# Mutating a nanobody against a Limnohabitans cupin

The target was a cupin from unclassified Limnohabitans, possibly a single domain of it: MSHASQLPDCDHSPTGIDGVTWNIMGQVYTPKQYDDKQFVWHATFPEESFVPPHTHPEQDEYLSPLNGSVEVVIEGVRTIVRTGEIGYLPKGIPHAFYNNSGKVVQAIFWAEPAGELPALYRRIHNIANPRKVTEISPEFGVVFEQPISSAR

The starting nanobody, numbered sequentially, was: QVQLQESGGGLEQPGGSLRLSCATSGVGLRPYGMGWYRQAPGKQRELVATFYSDGATDYADFVEGRFTISRDNAKNTVYLQMNGLRPEDTAVYYCHADFLDTESYRILEYWGQGTQVTVSS

Structure prediction before any mutation:
């Protein structure tokens, strides 16, 4: 029998509260804590994962990568958030995420207040069609930008 | 610049089959979703089937298992195999794609020119 495995202070486990894990357009979201004042979740971003530009009109959002880095675009400005850093995504400001690191990235996210985010993720779990997600999300306080037609 | 080119439409008998293809030209963009819409005369354009970057697929209810979407990643080509054709499938079929622009992080939407599918009554 080998030694007990090394356990980090932070939880890298994909298992969420009550065993909940959500598939959000190919990304794995796992709730870690929530109440009316905040919602905290773990996110696993496969290589090349992308979250299109969207806005939380009533929530501030934060992220901290547990490994590697995530590209964040805030109001058109590209920023890299690296392991050990905290990215701030202000309410009302459009932002997007992109995992261009060449590996799977895990990050802790949180939002203040929690709002309807847990309900949103429950509702869009396993929905593969981003346009259905975009149609549903405003009911839960998340507004995606419409795709830009290239005809011009 | 990205262009979508459909092929494979035509005239068919009820119960017959057609295979549509949509080839992408113009590289430098990353596919986010690619598939097919259709528009019959006097009707709104409607989703038929879409293939997403994570391998998932979505089909309109009216497809009822008769059509199958597939992708050849090596050729940046999406196919729609249409079996069990009926007169109500008569429409112009459009290739549709959403691409990620990694410079602006916007989703760009492209449409093909359309290919006519006609199923005789």
């Amino acid at each position: 029998m080998s030694h007990a495995s090394q356990l980090p202070d932070c939880d890298h486990s994909p298992t969420g509260i009550d065993g909940v894990t959500w598939n959000i357009m190919g990304q794995v979201y796992t709730p870690k804590q929530y109440d009316d004042k905040q919602f905290v979740w773990h996110a696993t971003f496969p290589e090349e994962s992308f979250v299109p530009p969207h806005t939380h009109p009533e929530q501030d959002e934060y992220l901290s990568p547990l490994n590697g880095s995530v590209e964040v675009v805030i109001e058109g400005v590209r920023t890299i958030v690296r392991t050990g850093e905290i990215g701030y995504l202000p309410k009302g400001i459009p932002h997007a995420f992109y995992n261009n690191s060449g590996k799977v990235v895990q990050a802790i996210f949180w939002a203040e207040p929690a709002g309807e985010l847990p309900a949103l993720y429950r509702r869009i779990h396993n929905i593969a069609n981003p346009r259905k997600v975009t149609e549903i999300s405003p009911e839960f306080g998340v507004v995606f930008e419409q795709p830009i037609s290239s005809a011009r | 610049q990205v262009q979508l080119q459909e092929s494979g439409g035509g005239l068919e008998q009820p119960g017959g089959s057609l295979r549509l293809s949509c080839a992408t030209s113009g590289v430098g963009l990353r596919p986010y979703g690619m598939g097919w819409y259709r528009q019959a005369p006097g009707k709104q354009r409607e989703l038929v089937a879409t293939f997403y970057s994570d391998g998932a697929t979505d089909y309109a209810d009216f497809v009822e298992g008769r059509f199958t979407i597939s992708r050849d990643n090596a050729k940046n080509t999406v196919y729609l195999q249409m079996n069990g054709l009926r007169p109500e499938d008569t429409a112009v079929y459009y290739c549709h794609a959403d691409f990620l622009d990694t410079e602006s992080y916007r989703i760009l939407e492209y449409w093909g020119q359309g290919t006519q599918v006609t199923v005789s009554s």

All structures and binding changes here were predicted computationally, not measured.

## Round 1: p.Leu108Val + p.Glu109Lys

In the binder's CDR3 loop, Leu108 rested against target Ile148, while Glu109 formed a salt bridge with target Arg131 and backbone hydrogen bonds with Ile148 and Ser150. The variant showed a large loss in predicted affinity and was dropped.

It could not be placed reliably on the target. Lysine probably repelled target Arg131, although the valine's effect could not be separated.

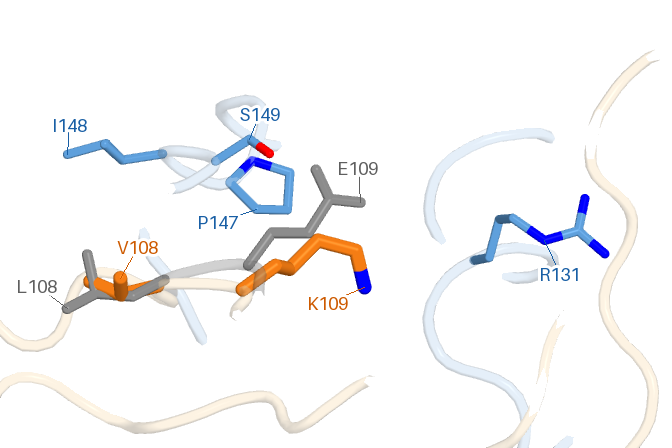
The p.Leu108Val + p.Glu109Lys sites, with old side chains gray, new ones orange, and target Arg131, Pro147, Ile148 and Ser149 blue. Throughout, dashed lines are the polar contacts of just the one model drawn; the text follows the consensus of the predictions, so the two can differ.

## Round 2: p.Asp58Glu + p.Tyr110Glu

Binder Asp58, in CDR2, grazed target Asn129, and Tyr110, in CDR3, lay against target Ser150. With these mutations, predicted affinity rose, and the pair entered the working design.

Glu58 formed a salt bridge with target Lys132, perhaps through its longer reach, and Glu110 hydrogen-bonded to target Ser150, which lost its bond to binder Glu109. Either mutation could have supplied the gain.

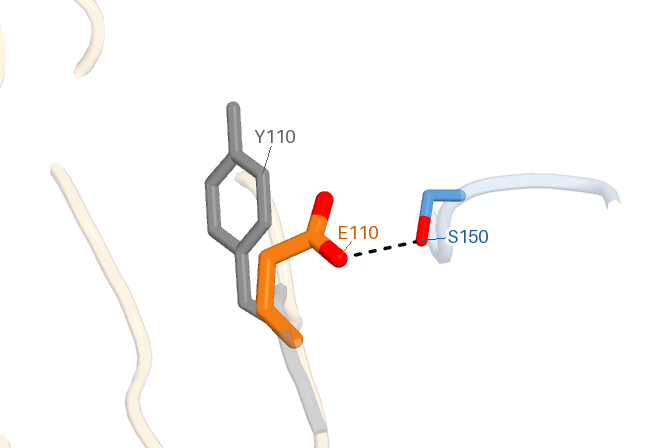
The p.Tyr110Glu site beside target Ser150.

## Round 3: p.Glu58Asn

The binder's new Glu58 paired with target Lys132. Asparagine here likely made a poorer binder than the working design.

Asn58 had no lasting target contact, suggesting that glutamate's charge or length had helped. Glu58 stayed.

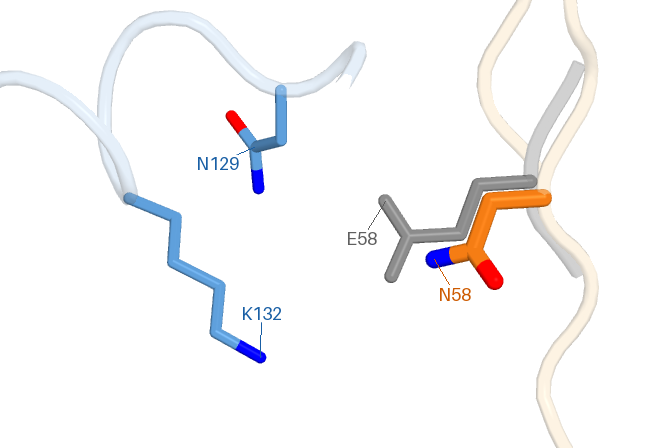
The p.Glu58Asn site with target Asn129 and Lys132.

## Round 4: p.Leu108Tyr

Binder Leu108, which leaned on target Ile148, was now mutated alone. Predicted binding held steady, and leucine was retained.

Tyrosine covered the same isoleucine, while binder Asp54 gained contact with target Met25 and Gly26. The ring apparently offered nothing beyond leucine's hydrophobic contact.

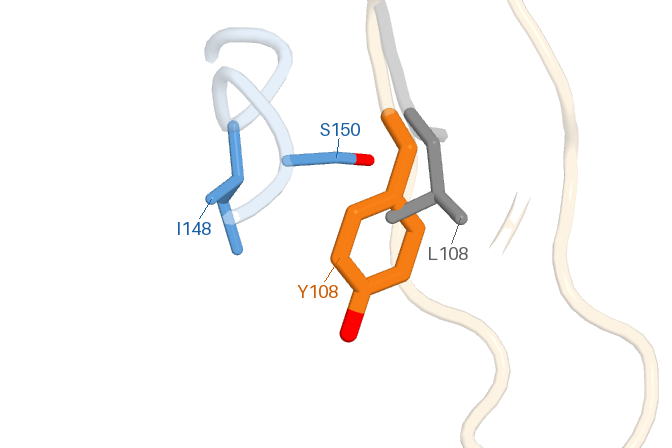
The p.Leu108Tyr site with target Ile148 and Ser150.

## Round 5: p.Leu100Arg

Leu100, in CDR3, sat against the target's aromatic Phe50 and Tyr98. The arginine variant lost predicted affinity and was set aside.

Arg100 touched both rings and hydrogen-bonded to Tyr98, but binder Arg30, Tyr32 and Tyr52 lost some packing. Despite new contacts elsewhere in CDR3, a charge probably suited this nonpolar patch poorly.

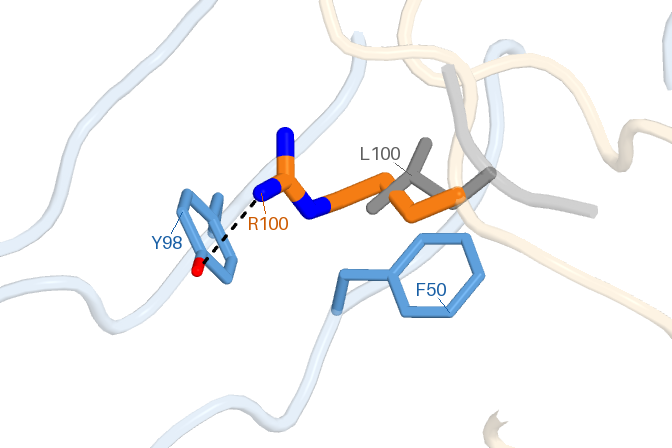
The p.Leu100Arg site with target Phe50 and Tyr98.

## Round 6: p.Tyr32Leu + p.Tyr52Arg

Tyr32, in CDR1, contacted target Phe50, Pro52 and Pro130, while Tyr52, in CDR2, lay along target Ala128 to Pro130 and hydrogen-bonded to Asn129. With both replaced, computed affinity fell sharply, so the tyrosines stayed.

Leu32 reached only target Phe50, and Arg52 only target Ala128. Losing aromatic packing against the prolines was a plausible cause, though neither mutation could be blamed individually.

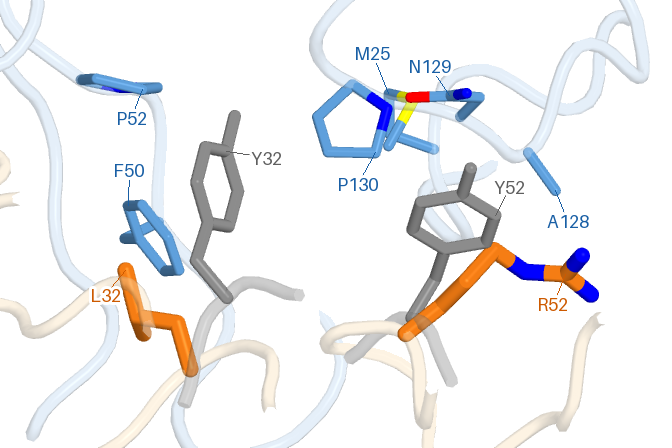
The p.Tyr32Leu + p.Tyr52Arg sites with target Phe50, Pro52, Ala128, Asn129 and Pro130.

## Round 7: p.Asp54Ser

Asp54, in CDR2, only skimmed target Met25, Gly26 and Ala128. Serine was predicted to make a better binder and was carried forward.

Ser54 settled against target Met25. A small, neutral side chain was probably easier than a charged one to strip of water beside methionine.

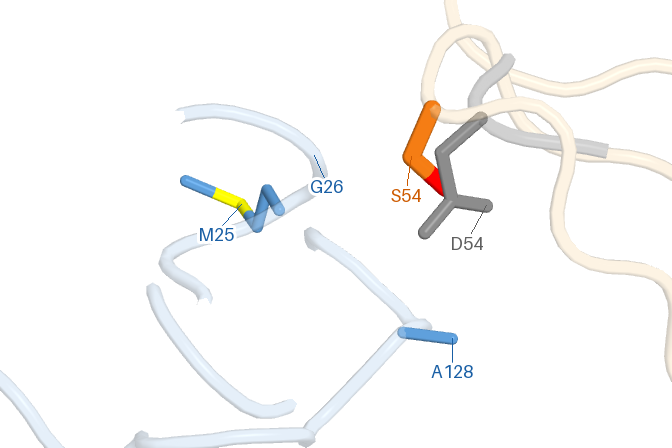
The p.Asp54Ser site with target Met25, Gly26 and Ala128.

## Round 8: p.Glu58Pro

In the updated working design, Glu58 merely brushed target Asn129. With proline, modelled binding deteriorated greatly, and glutamate remained.

Pro58 found no stable partner. So small a contact change did not explain the loss; proline may have strained the binder's backbone.

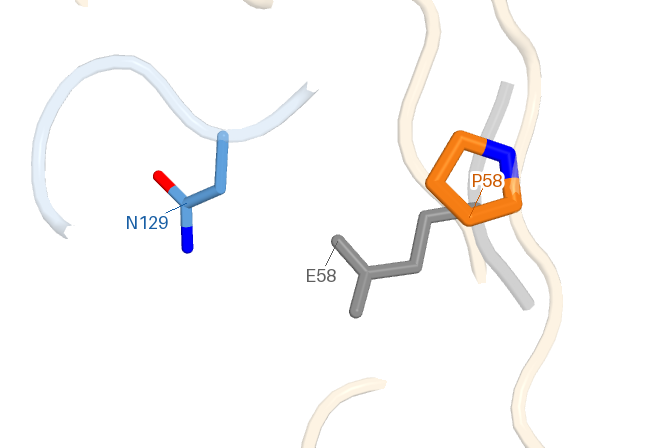
The p.Glu58Pro site near target Asn129.

## Round 9: p.Leu108Gly

This mutation removed the binder side chain that met target Ile148. The variant lost predicted affinity and was not kept.

Gly108 scarcely reached target Pro147 and Ile148, and binder Tyr32, Ser54 and Glu109 also lost contacts. Reduced hydrophobic burial and a looser loop could both have contributed.

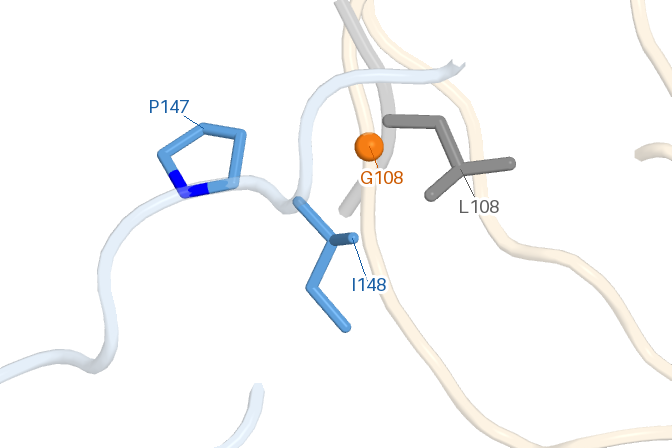
The p.Leu108Gly site with target Pro147 and Ile148.

## Round 10: p.Pro31Phe

Pro31, in CDR1, had no persistent target contact. Phenylalanine left expected binding on par with the working design, which kept proline.

Phe31 only grazed target Phe50, which also gained contact with binder Ile107. The position seemed too peripheral to reward a ring.

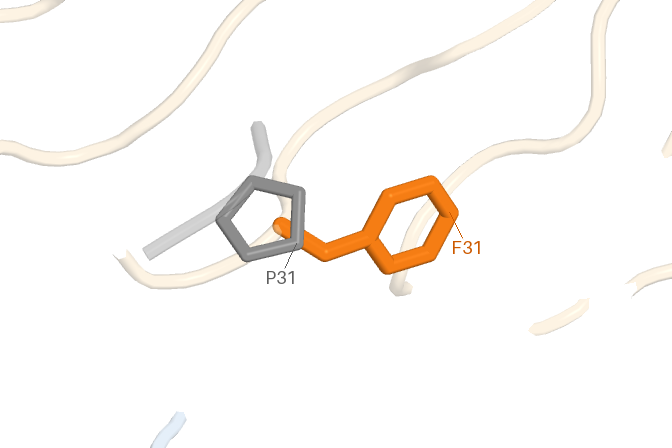
The p.Pro31Phe site, with no target residue close enough to draw.

## Round 11: p.Arg106Tyr

Arg106, in CDR3, formed a salt bridge with target Glu145 and rested on Ile148. Predicted binding weakened with tyrosine, so arginine stayed.

Tyr106 touched both residues without the charge pairing. The lost bridge or an awkwardly fitting ring could have been responsible; this round alone could not distinguish them.

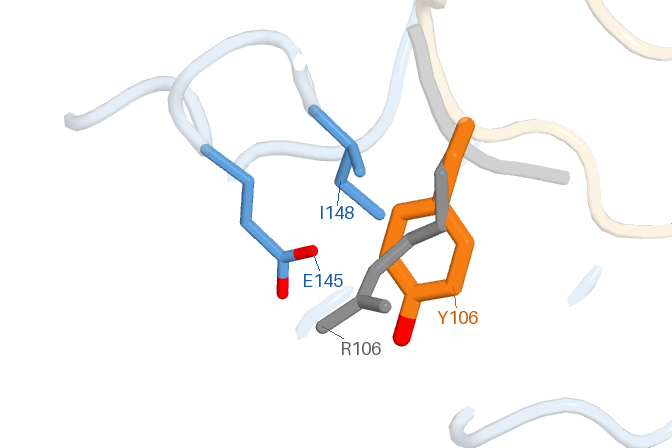
The p.Arg106Tyr site with target Glu145 and Ile148.

## Round 12: p.Tyr105Val + p.Arg106Tyr

Binder Tyr105 nestled against target Val73, Arg78 and Tyr98, hydrogen-bonding to Arg78, while binder Arg106 engaged target Glu145 and Ile148. The variant suffered a large predicted affinity loss and was discarded.

Val105 no longer reached target Arg78, and Tyr106 touched only target Ile148. Since p.Arg106Tyr alone had cost less, shrinking residue 105 probably added to the damage.

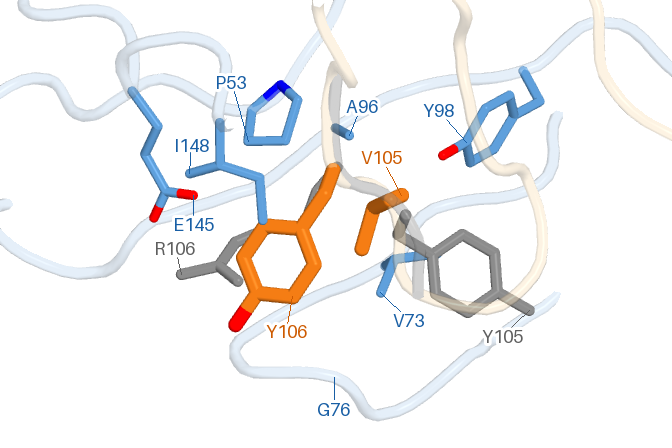
The p.Tyr105Val + p.Arg106Tyr sites with target Val73, Tyr98, Glu145 and Ile148.

## Round 13: p.Tyr32Trp

Binder Tyr32 spanned target Phe50, Pro52 and Pro130. When it became tryptophan, computed affinity rose, and the mutation joined the working design.

Trp32 preserved those contacts and added target Thr134. Its broader ring probably covered this mostly nonpolar surface more fully.

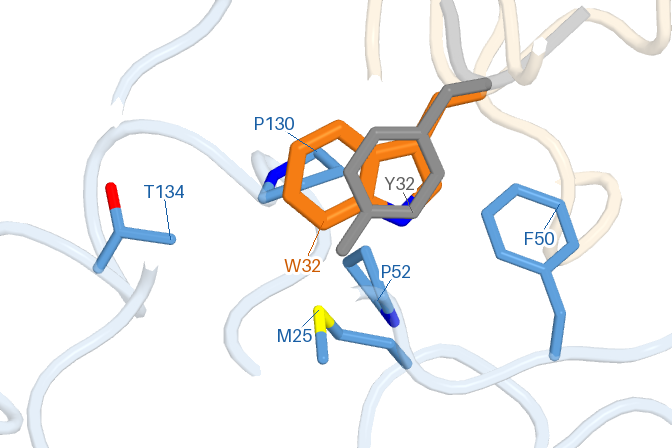
The p.Tyr32Trp site with target Met25, Phe50, Pro52, Pro130 and Thr134.

## Round 14: p.Tyr52Ala

Binder Tyr52 lay along target Ala128, Asn129 and Pro130. Alanine was predicted to make a poorer binder and was not adopted.

Ala52 hardly reached that stretch, and binder Ser54 left target Met25. New contacts from binder Ala56, Glu58 and Glu109 apparently could not replace the ring.

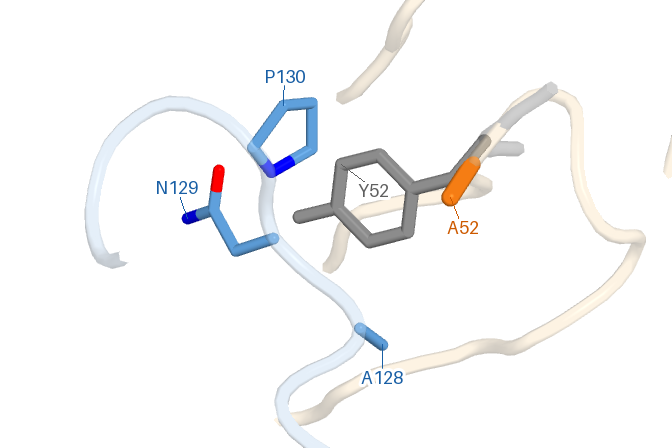
The p.Tyr52Ala site with target Ala128, Asn129 and Pro130.

## Round 15: p.Leu100Lys

Binder Leu100 still sat against target Phe50 and Tyr98. With lysine, predicted binding deteriorated severely, and leucine stayed.

Lys100 touched the same rings, while binder Arg30 lost its hydrogen bond to the backbone of target Glu48. As with arginine, burying a charge was the likely cost: keeping a contact did not mean keeping its value.

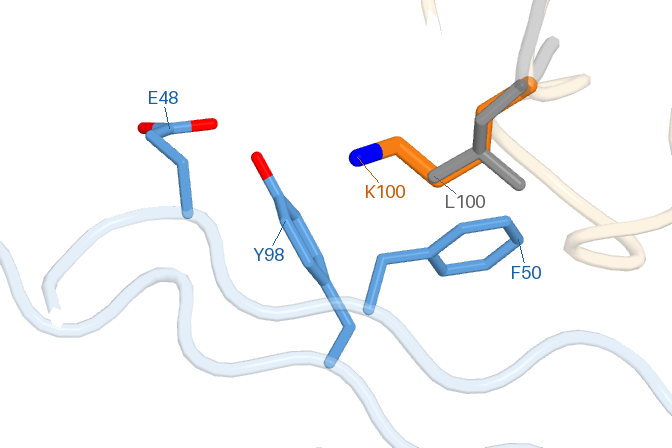
The p.Leu100Lys site with target Glu48, Phe50 and Tyr98.

## Round 16: p.Arg106Leu

Binder Arg106 paired with target Glu145 and leaned on Ile148. The leucine variant roughly matched the working design in predicted affinity, and arginine was retained.

Leu106 kept only the Ile148 contact. The salt bridge therefore seemed replaceable, pointing to shape as the likelier problem with tyrosine.

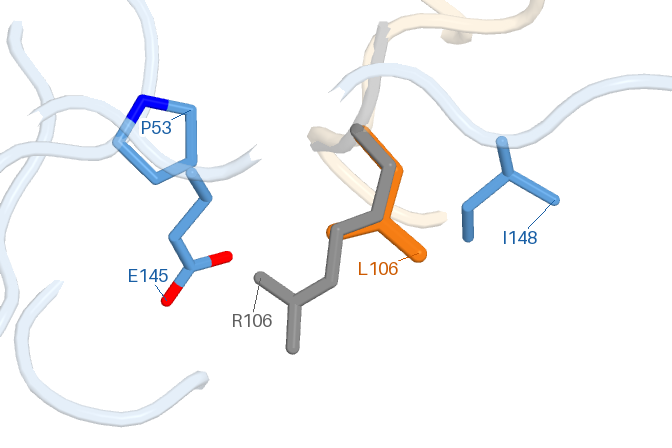
The p.Arg106Leu site with target Pro53, Glu145 and Ile148.

## Round 17: p.Phe99Leu

Phe99, in CDR3, did not consistently touch the target. On mutation to leucine, modelled affinity held steady, and the working design was unchanged.

Leu99 was equally uninvolved, which probably explained the tolerance.

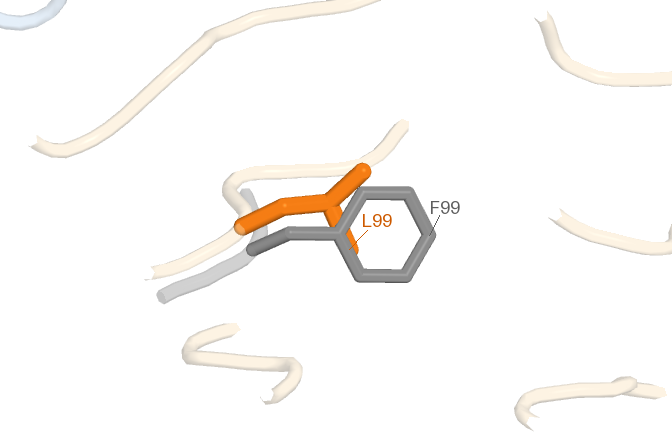
The p.Phe99Leu site, with no target residue near enough to show.

## Round 18: p.Tyr105Ile + p.Arg106Trp

Binder Tyr105 contacted target Val73 and hydrogen-bonded to Arg78 and, through backbone, Tyr98; binder Arg106 met target Glu145 and Ile148. The pair was predicted to make a far poorer binder and was dropped.

Ile105 touched only target Pro53 and Val73, and Trp106 only target Ile148. This echoed round 12, suggesting that rings suited position 105 better than 106, although neither mutation was tested alone.

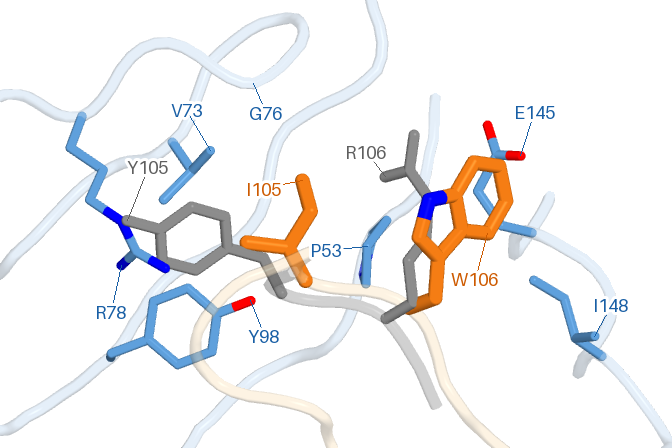
The p.Tyr105Ile + p.Arg106Trp sites with target Pro53, Val73, Arg78, Tyr98, Glu145 and Ile148.

## The final design: p.Tyr32Trp + p.Asp54Ser + p.Asp58Glu + p.Tyr110Glu

The best design had a confidently modelled interface and was predicted to bind far better than the starting nanobody.

Its sequence was: QVQLQESGGGLEQPGGSLRLSCATSGVGLRPWGMGWYRQAPGKQRELVATFYSSGATEYADFVEGRFTISRDNAKNTVYLQMNGLRPEDTAVYYCHADFLDTESYRILEEWGQGTQVTVSS

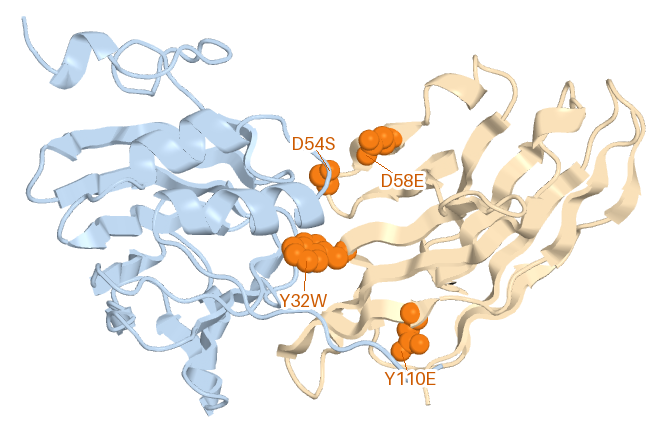
The final complex, with the target pale blue, the binder pale orange and the mutated side chains as orange spheres.

## What this target wanted from a binder

The predictions favored aromatic binder residues at specific sites: Trp32 over target Phe50, Pro52, Pro130 and Thr134, Tyr52 along target Ala128 to Pro130, and probably Tyr105 against target Val73, Arg78 and Tyr98. They also favored nonpolar Leu100 against target Phe50 and Tyr98, leucine or tyrosine at 108 against target Ile148, and small, neutral Ser54 beside target Met25.

Around this packing, binder Asp98 and Glu109 paired with target Arg131, and the CDR3 backbone hydrogen-bonded to target Ile148. Glutamates at binder positions 58 and 110 were favored together, though the bridge from Glu58 came and went. Binder position 106 accepted arginine or leucine, and positions 31 and 99 tolerated the mutations tried.

The predictions argued against positive charge at binder position 100 and probably 109, removing the ring at 52 or 105, an aromatic residue at 106, glycine at 108, and asparagine or especially proline at 58.